# Mutating a minibinder against an Actinomycetes glutaredoxin domain-containing protein

The target is a glutaredoxin domain-containing protein from Actinomycetes.

Target sequence: MVAPRMRTVPVAIYGHRWCGITQLIRRALDRAGIGYDYVDLDEHPSVYSRLEALTSGRLRTPVVHIDGEWLMEPSLRQVQAVLARHGVRL

Starting binder sequence: SPSLSEIERFFDRVIDIVLDYLEAADGGGDSSSSEAAPLSLSEIEEAFKQLSKMLRQSPDPEDKDIVERIDSSVKDLFEEVSS

The two are predicted to dock like this:
């Protein structure tokens, strides 16, 4: 009865609980049944530090990784566009 | 005064309201309800106002940090619905 969440492309979201854009992206993926990994950066400071180092201190959250493409502070429309290029429609 | 759980649930409801608006505005046709009235920007603003009111009524000092983060989020969400 409950369909499993489909993981068609690797998606990871790095963000904060009280970030509206982060939760908006998550909610859109949830509604579409698209599997993703979520990392709460308030709960994972080592991951946060690693992202800061990788971006040379210019980190802007959320960070969204879709099948090898990294998005920093994307809009929902930008996430939709990248997913569509990978054959995934929200 | 509202509990943190009540604030969390309403924040998540606001996320749903914003997403409903964006899907209707873009003609994203996988909305399952053809009977649902389209949301307006004024309805979204009222939801944001209600959320801010809930946060201001909380006596817990830790909620002040949450209020500030949510206020920043509301500005970002409003830009999303306005673009």
């Amino acid at each position: 009865m409950v369909a499993p969440r489909m993981r068609t492309v690797p998606v990871a979201i790095y963000g904060h609980r009280w970030c509206g854009i982060t939760q908006l992206i998550r909610r859109a993926l949830d509604r579409a049944g698209i599997g993703y990994d979520y990392v709460d950066l308030d709960e994972h400071p080592s991951v946060y530090s690693r992202l800061e180092a990788l971006t040379s201190g210019r980190l802007r959250t959320p960070v969204v990784h879709i099948d090898g493409e990294w998005l920093m502070e994307p809009s929902l429309r930008q996430v939709q566009a990248v997913l569509a290029r990978h054959g995934v429609r929200l | 005064s509202p509990s943190l759980s009540e604030i969390e649930r309403f924040f998540d409801r606001v996320i749903d309201i914003v997403l409903d608006y964006l899907e209707a505005a873009d003609g994203g046709g996988d909305s399952s309800s053809s009977e649902a009235a389209p949301l307006s920007l004024s309805e979204i603003e009222e939801a944001f106002k209600q959320l801010s009111k809930m946060l201001r009524q909380s006596p817990d000092p830790e909620d002040k940090d949450i209020v500030e983060r949510i206020d920043s989020s509301v500005k970002d969400l409003f830009e999303e619905v306005s673009s």

All structures and binding outcomes here come from computation, and none has been measured.

## L19I+E80Q

The L19I+E80Q variant is predicted to bind more weakly than the starting design, which remains the running best. In binder helix 1, I19 keeps leucine's contacts with target L24, R27, A28 and R31. In helix 3, E80 lies against target I21, L24 and S75 and hydrogen-bonds to the L76 backbone, whereas Q80 only grazes I21. That makes E80Q the likelier cause, though the mutations are not separated.

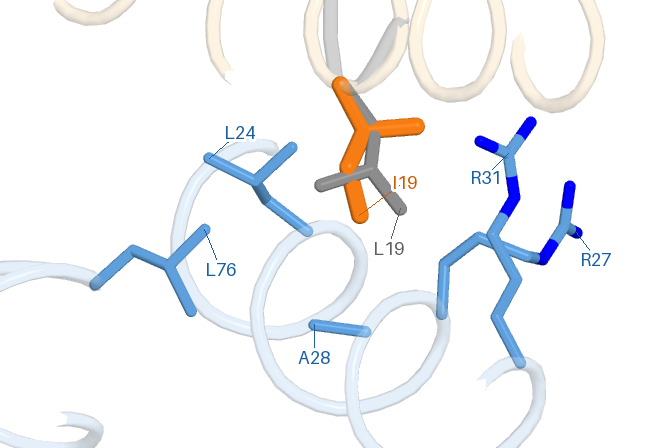
L19I beside target L24, R27, A28, R31 and L76, with the old side chain gray, the new one orange and target residues blue. In every panel, a dashed line is a polar contact in that particular model; the description keeps to bonds found in a majority of the models.

## A37Q+R69S

Predicted binding is about unchanged with A37Q+R69S, and the variant is not kept. Binder loop position 37 has no lasting target contact either way. In helix 3, R69 loses its hydrogen bond to target H16 and its salt bridge with D42, leaving a serine that just brushes W18. These polar links seem dispensable, perhaps because water competes well for them.

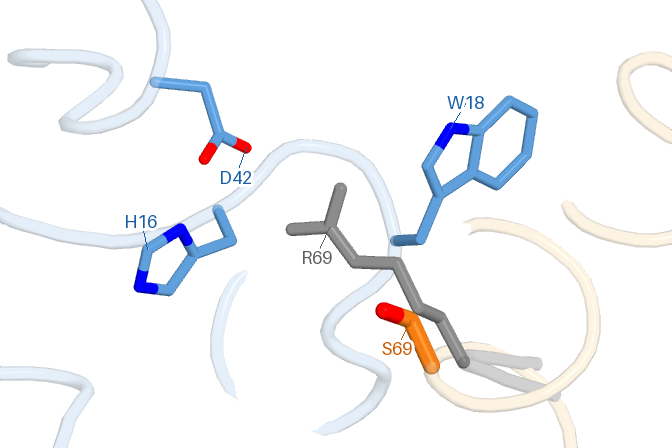
R69S with target H16, W18 and D42.

## I7Q+S73Y

With I7Q+S73Y, the binder is predicted to bind much more weakly. S73, in helix 3, hydrogen-bonds to the backbone of target W18 and G20; tyrosine trades those bonds for packing against W18, C19 and G20. Binder Q7 hardly reaches W18. The binder also loses D12's salt bridge with target R17 and some packing by I15 and I66, suggesting that the large ring pries neighboring contacts apart.

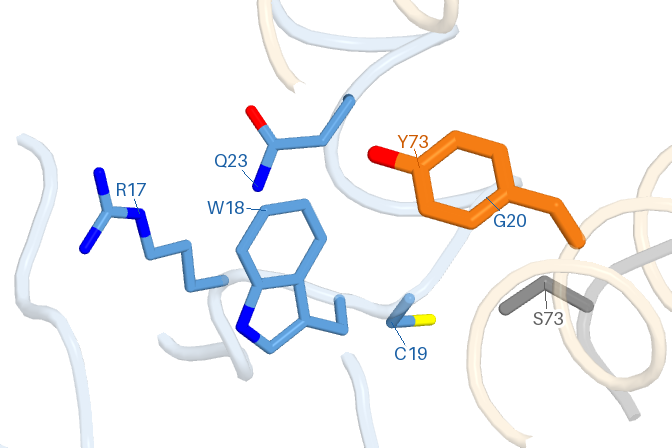
S73Y with target R17, W18, C19, G20 and Q23.

## L19N+S73K

L19N+S73K is also predicted to bind far more weakly, and no reliable bound structure emerges. Binder L19 gives up a nonpolar side chain beside target L24 and A28 for an amide, while the small S73 becomes long and charged next to the target backbone. Either could be disruptive, but there are no trustworthy contacts to decide between them.

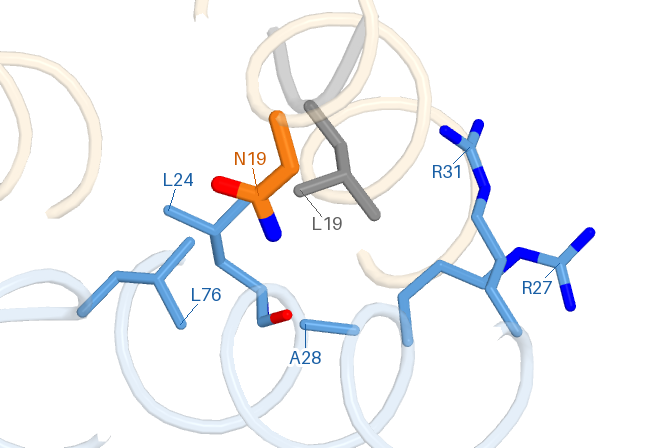
L19N laid onto the earlier design's pose, with target L24, R27, A28, R31 and L76.

## I66V+S73D

Weaker binding is predicted for I66V+S73D. In helix 3, V66 still touches target W18. D73 rests against W18 and C19, hydrogen-bonding to the C19 backbone in place of serine's partners. Nearby, binder R69, D76 and L77 lose contact with target H16, I21 and L24, respectively. Serine's small, neutral hydroxyl may fit this loop better than a carboxylate, although the shorter valine could contribute.

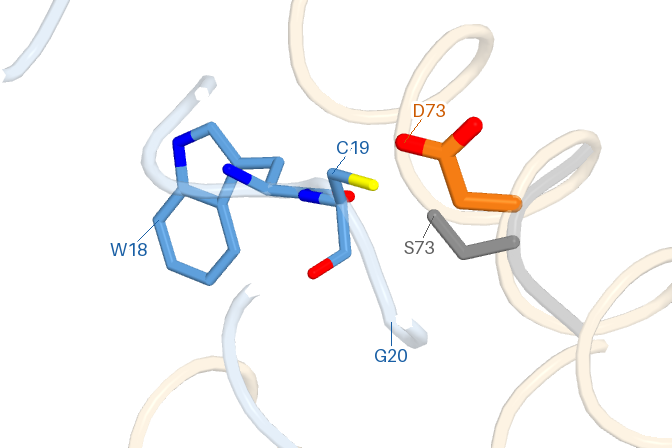
S73D with target W18, C19 and G20.

## E8W+I15Y

The E8W+I15Y variant is predicted to bind much more weakly. In helix 1, W8 adds target R17 to the existing W18 contact. Y15 keeps Q23, L24 and R27 but loses G20, while binder F11 leaves W18 and R69 loses its polar links. Glycine has no side chain, so it lets a binder approach closely, and bulky rings may prevent that approach.

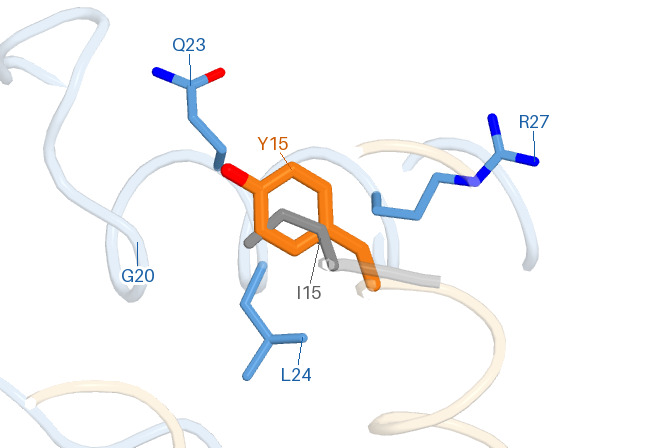
I15Y with target G20, Q23, L24 and R27.

## F11M+E23G

F11M+E23G brings a large predicted weakening. Binder F11 spans target W18 and G20, but methionine reaches only W18. G23 gives up glutamate's salt bridge with target R31, and contacts from binder D12, I15 and I66 also drop away. A flexible chain may replace the flat ring poorly, and glycine may destabilize helix 1.

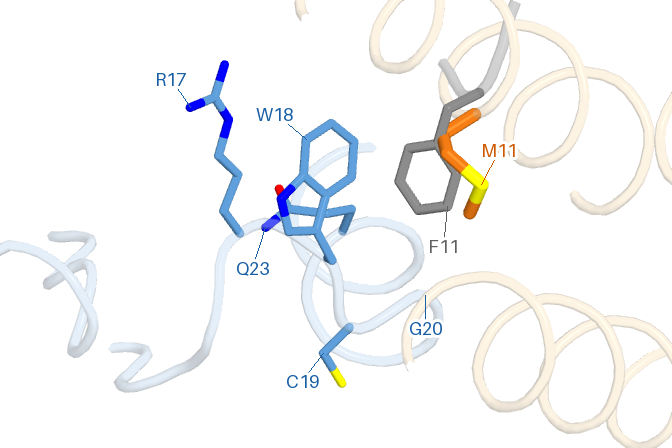
F11M with target R17, W18, C19, G20 and Q23.

## L4E+D12E

The binder carrying L4E+D12E is predicted to bind more weakly. Position 4 in helix 1 goes from grazing target W18 to forming a salt bridge with R17, while the lengthened E12 loses its own bridge to that arginine. The charge pair has moved, and its new geometry may be less favorable.

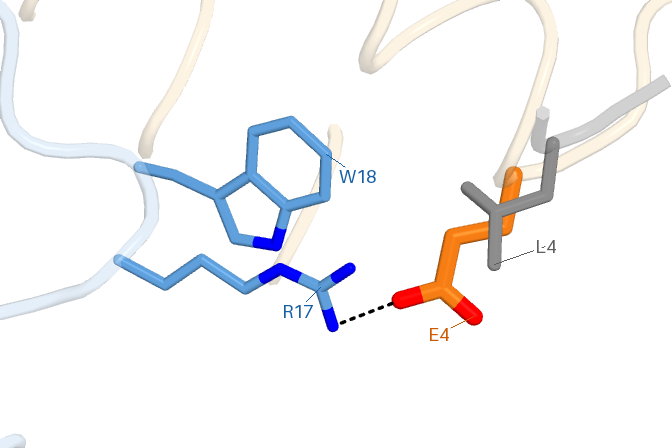
L4E with target R17 and W18.

## I15L+L19R

For I15L+L19R, the prediction is much weaker binding, without a dependable bound arrangement. Both binder positions originally contact target L24 and R27. Leucine branches differently from isoleucine, and arginine would bring positive charge close to target R27 and R31. Repulsion is plausible but cannot be separated from the shape change. The starting design is still the running best.

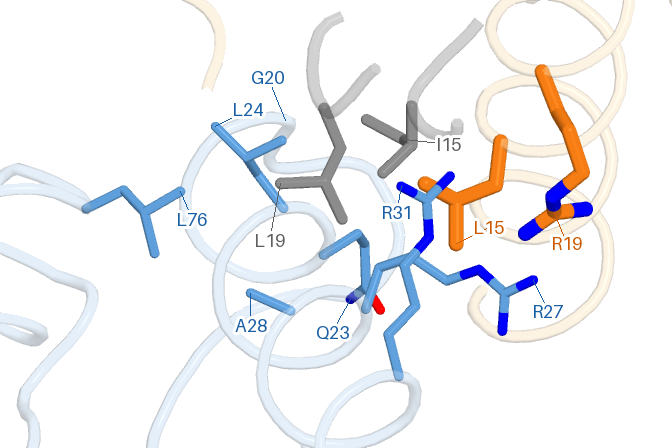
L19R and I15L laid onto the earlier design's pose, with target G20, Q23, L24, R27, A28, R31 and L76.

## E23L+K64A

E23L+K64A is predicted to bind more tightly and becomes the running best. Binder L23 gives up the salt bridge with target R31 and only skims R31 and Q80. Position 64, in helix 3, makes no stable target contact before or after. Binder R69 exchanges its H16 hydrogen bond for packing on W18.

These contacts do not readily explain the gain, though both new residues favor helices and may steady the binder. Losing the E23 bridge is evidently tolerable, so that loss alone is unlikely to explain F11M+E23G.

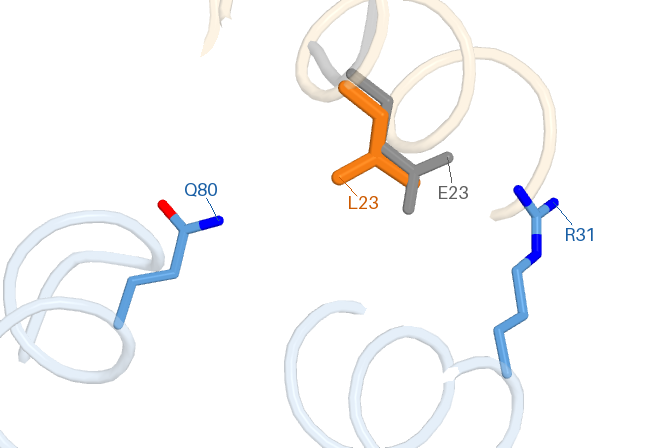
E23L with target R31 and Q80.

## L4F+D20R

Adding L4F+D20R gives a variant predicted to bind far more weakly than the new running best. Binder F4 gains contact with target W18, but R20, in helix 1, loses aspartate's salt bridge with R31, and D16 no longer lies against R27. Reversing a charge opposite these target arginines probably costs more than the added ring supplies.

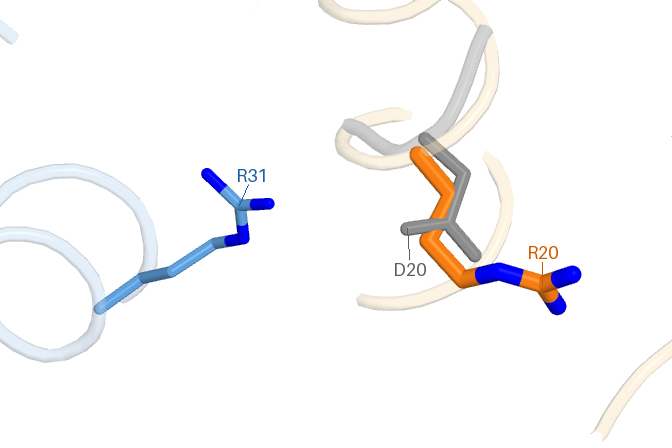
D20R with target R31.

## L19T+D26S

With L19T+D26S, the binder is predicted to bind more tightly, and both mutations join E23L+K64A in the running best. The smaller T19 keeps target R27 and A28 but releases L24 and R31. S26 replaces a salt bridge to target R77 with a hydrogen bond to Q80. Meanwhile, binder L22 gains target L76, and L23 settles against A28 and R31. Smaller side chains may let this stretch of helix 1 sit closer, though neither mutation can be credited alone.

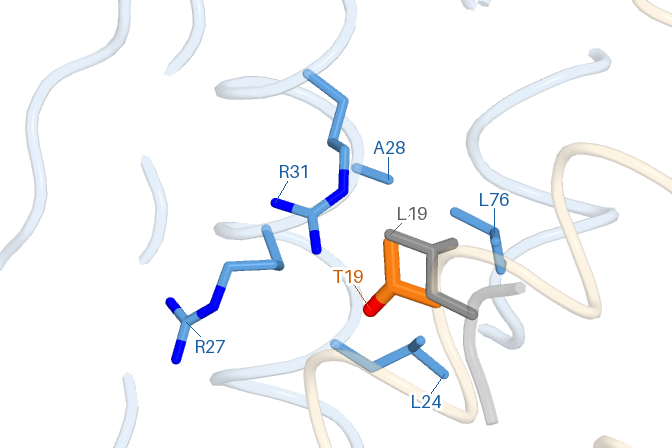
L19T with target L24, R27, A28, R31 and L76.

## I15V+I70V

I15V+I70V is predicted to bind more weakly. Each mutation removes one carbon from a binder side chain. V15 keeps target Q23, L24 and R27 but no longer reaches G20, while V70, in helix 3, still touches W18. A new salt bridge from binder E8 to target R17 apparently does not compensate for the thinner packing.

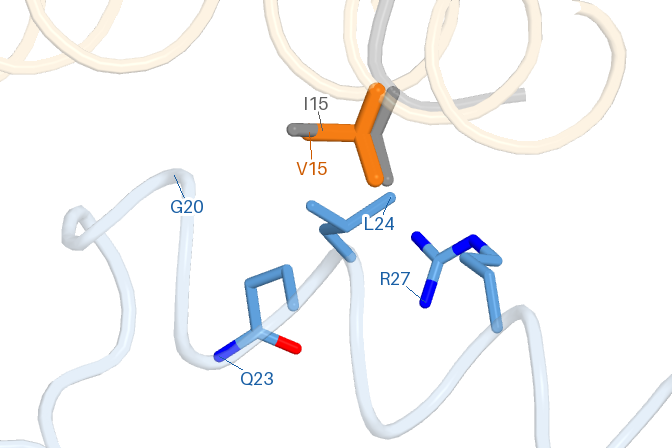
I15V with target G20, Q23, L24 and R27.

## D20R+L22Y

A much weaker interaction is predicted for D20R+L22Y. Binder R20 now lies against target R31, putting like charges where a salt bridge was. Y22, in helix 1, keeps target L76 but exchanges L24 for R77. Both variants containing D20R weaken sharply in the predictions, which points to the charge reversal, although tyrosine may add to the cost.

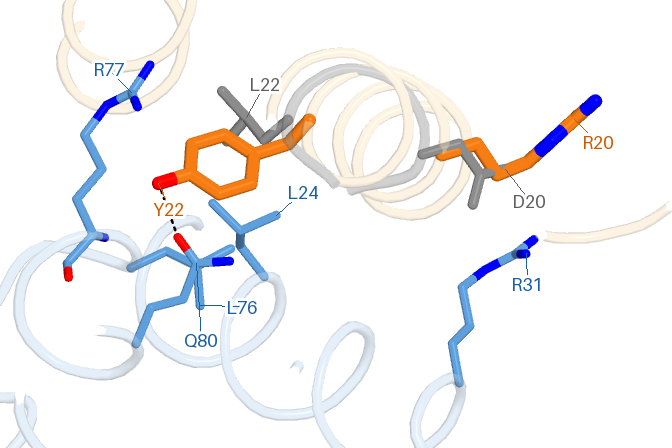
L22Y and D20R with target L24, R31, L76, R77 and Q80.

## T19I+R69V

The T19I+R69V variant is predicted to bind much more weakly. Binder I19 recovers target L24 and R31, but the L22–L76, L23–A28 and S26–Q80 contacts (binder first) disappear. V69 keeps target W18 and loses the D42 salt bridge. Since R69S was tolerated earlier, the larger residue at 19 is a reasonable suspect, perhaps holding helix 1 away. Valine's poorer fit to helices could also matter.

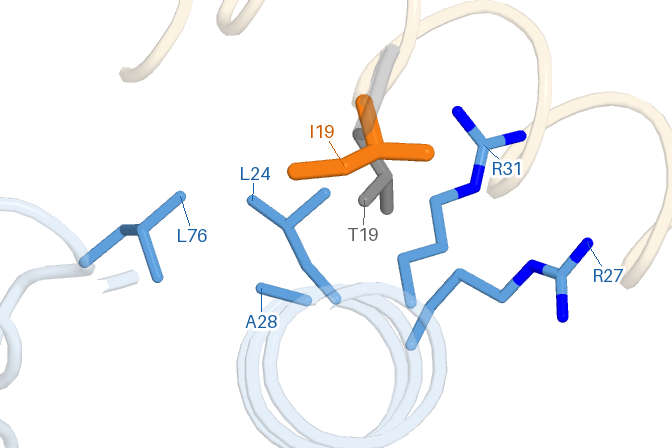
T19I with target L24, R27, A28, R31 and L76.

## D16Q+E80K

With D16Q+E80K, the binder shifts on the target and is predicted to bind far more weakly. In helix 1, D16 forms salt bridges with target R27 and R31, whereas neutral Q16 scarcely meets R27. K80 loses glutamate's contacts with I21 and S75, and binder D76 also leaves I21. Removing acids from both helices probably makes the binder a poorer match for this arginine-rich target.

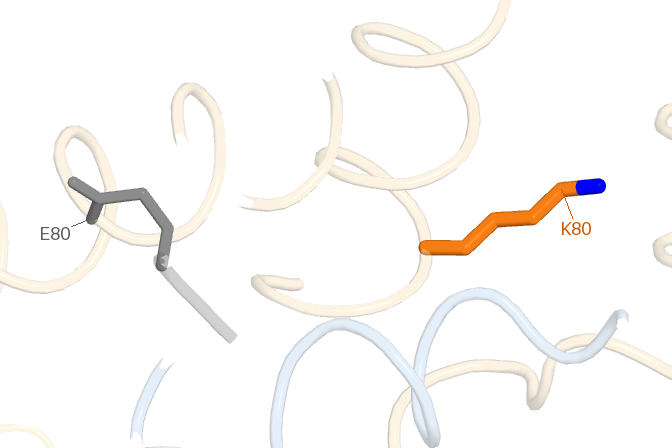
E80K, with the old binder laid onto the new pose and no target residue near enough to draw.

## E8M+I15N

E8M+I15N is predicted to bind much more weakly, and its bound structure is too uncertain to interpret. In the running best, binder E8 touches target W18 and I15 covers G20, Q23, L24 and R27. Asparagine would place a polar amide at a site that appears to prefer nonpolar packing, though methionine's share is unknown.

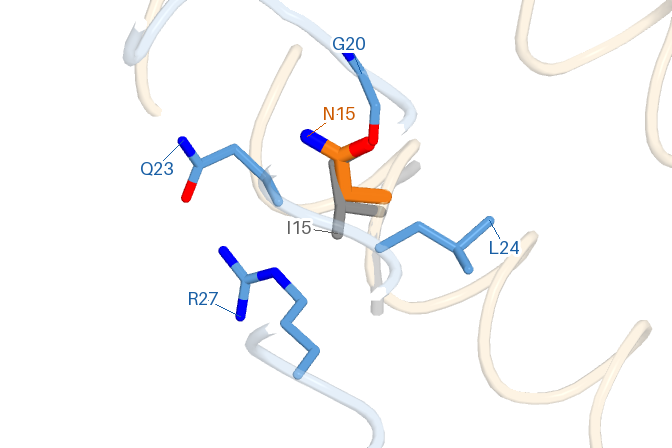
I15N with target G20, Q23, L24 and R27.

## The final design

The best design overall carries L19T+E23L+D26S+K64A and is predicted to bind much more tightly than the start, with a confidently modelled interface.

Final binder sequence: SPSLSEIERFFDRVIDIVTDYLLAASGGGDSSSSEAAPLSLSEIEEAFKQLSKMLRQSPDPEDADIVERIDSSVKDLFEEVSS

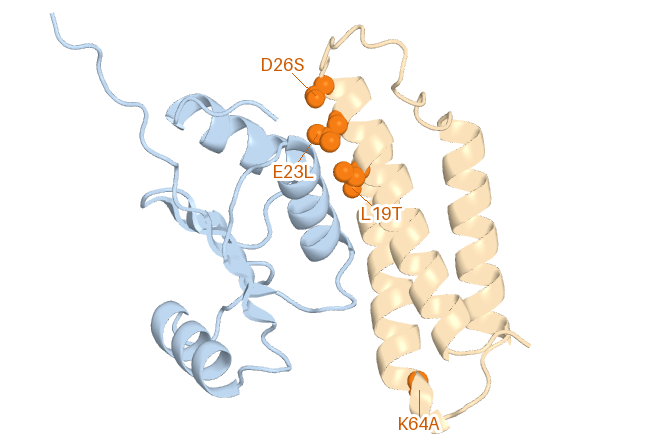
The final complex, with the target pale blue, the binder pale orange and side chains that differ from the start as orange spheres.

## What this target wants from a binder

Because every variant changes two positions, these preferences are inferences. The predictions favor a close-fitting nonpolar center: binder F11, I66 and I70 around target W18, I15 across G20, Q23, L24 and R27, and L77 against G20. Every variant replacing I15 is predicted to bind more weakly, whether the substitute is larger, smaller, reshaped or polar. The same holds for S73, whose small hydroxyl bonds to the target backbone.

Around that center, the predictions favor acids: binder D12 facing target R17, D16 facing R27 and R31, and D20 facing R31, with E80 beside I21 and S75. Not every salt bridge seems needed, since variants lacking those from binder E23, D26 or R69 hold level or improve.

Toward the end of helix 1, the favored combination is a compact T19, nonpolar L22 and L23 against target L76, A28 and R31, and S26 bonding to Q80. The predictions argue against positive charge facing R27 and R31, bulky rings at binder positions 15 and 73, and added contacts that displace neighboring ones.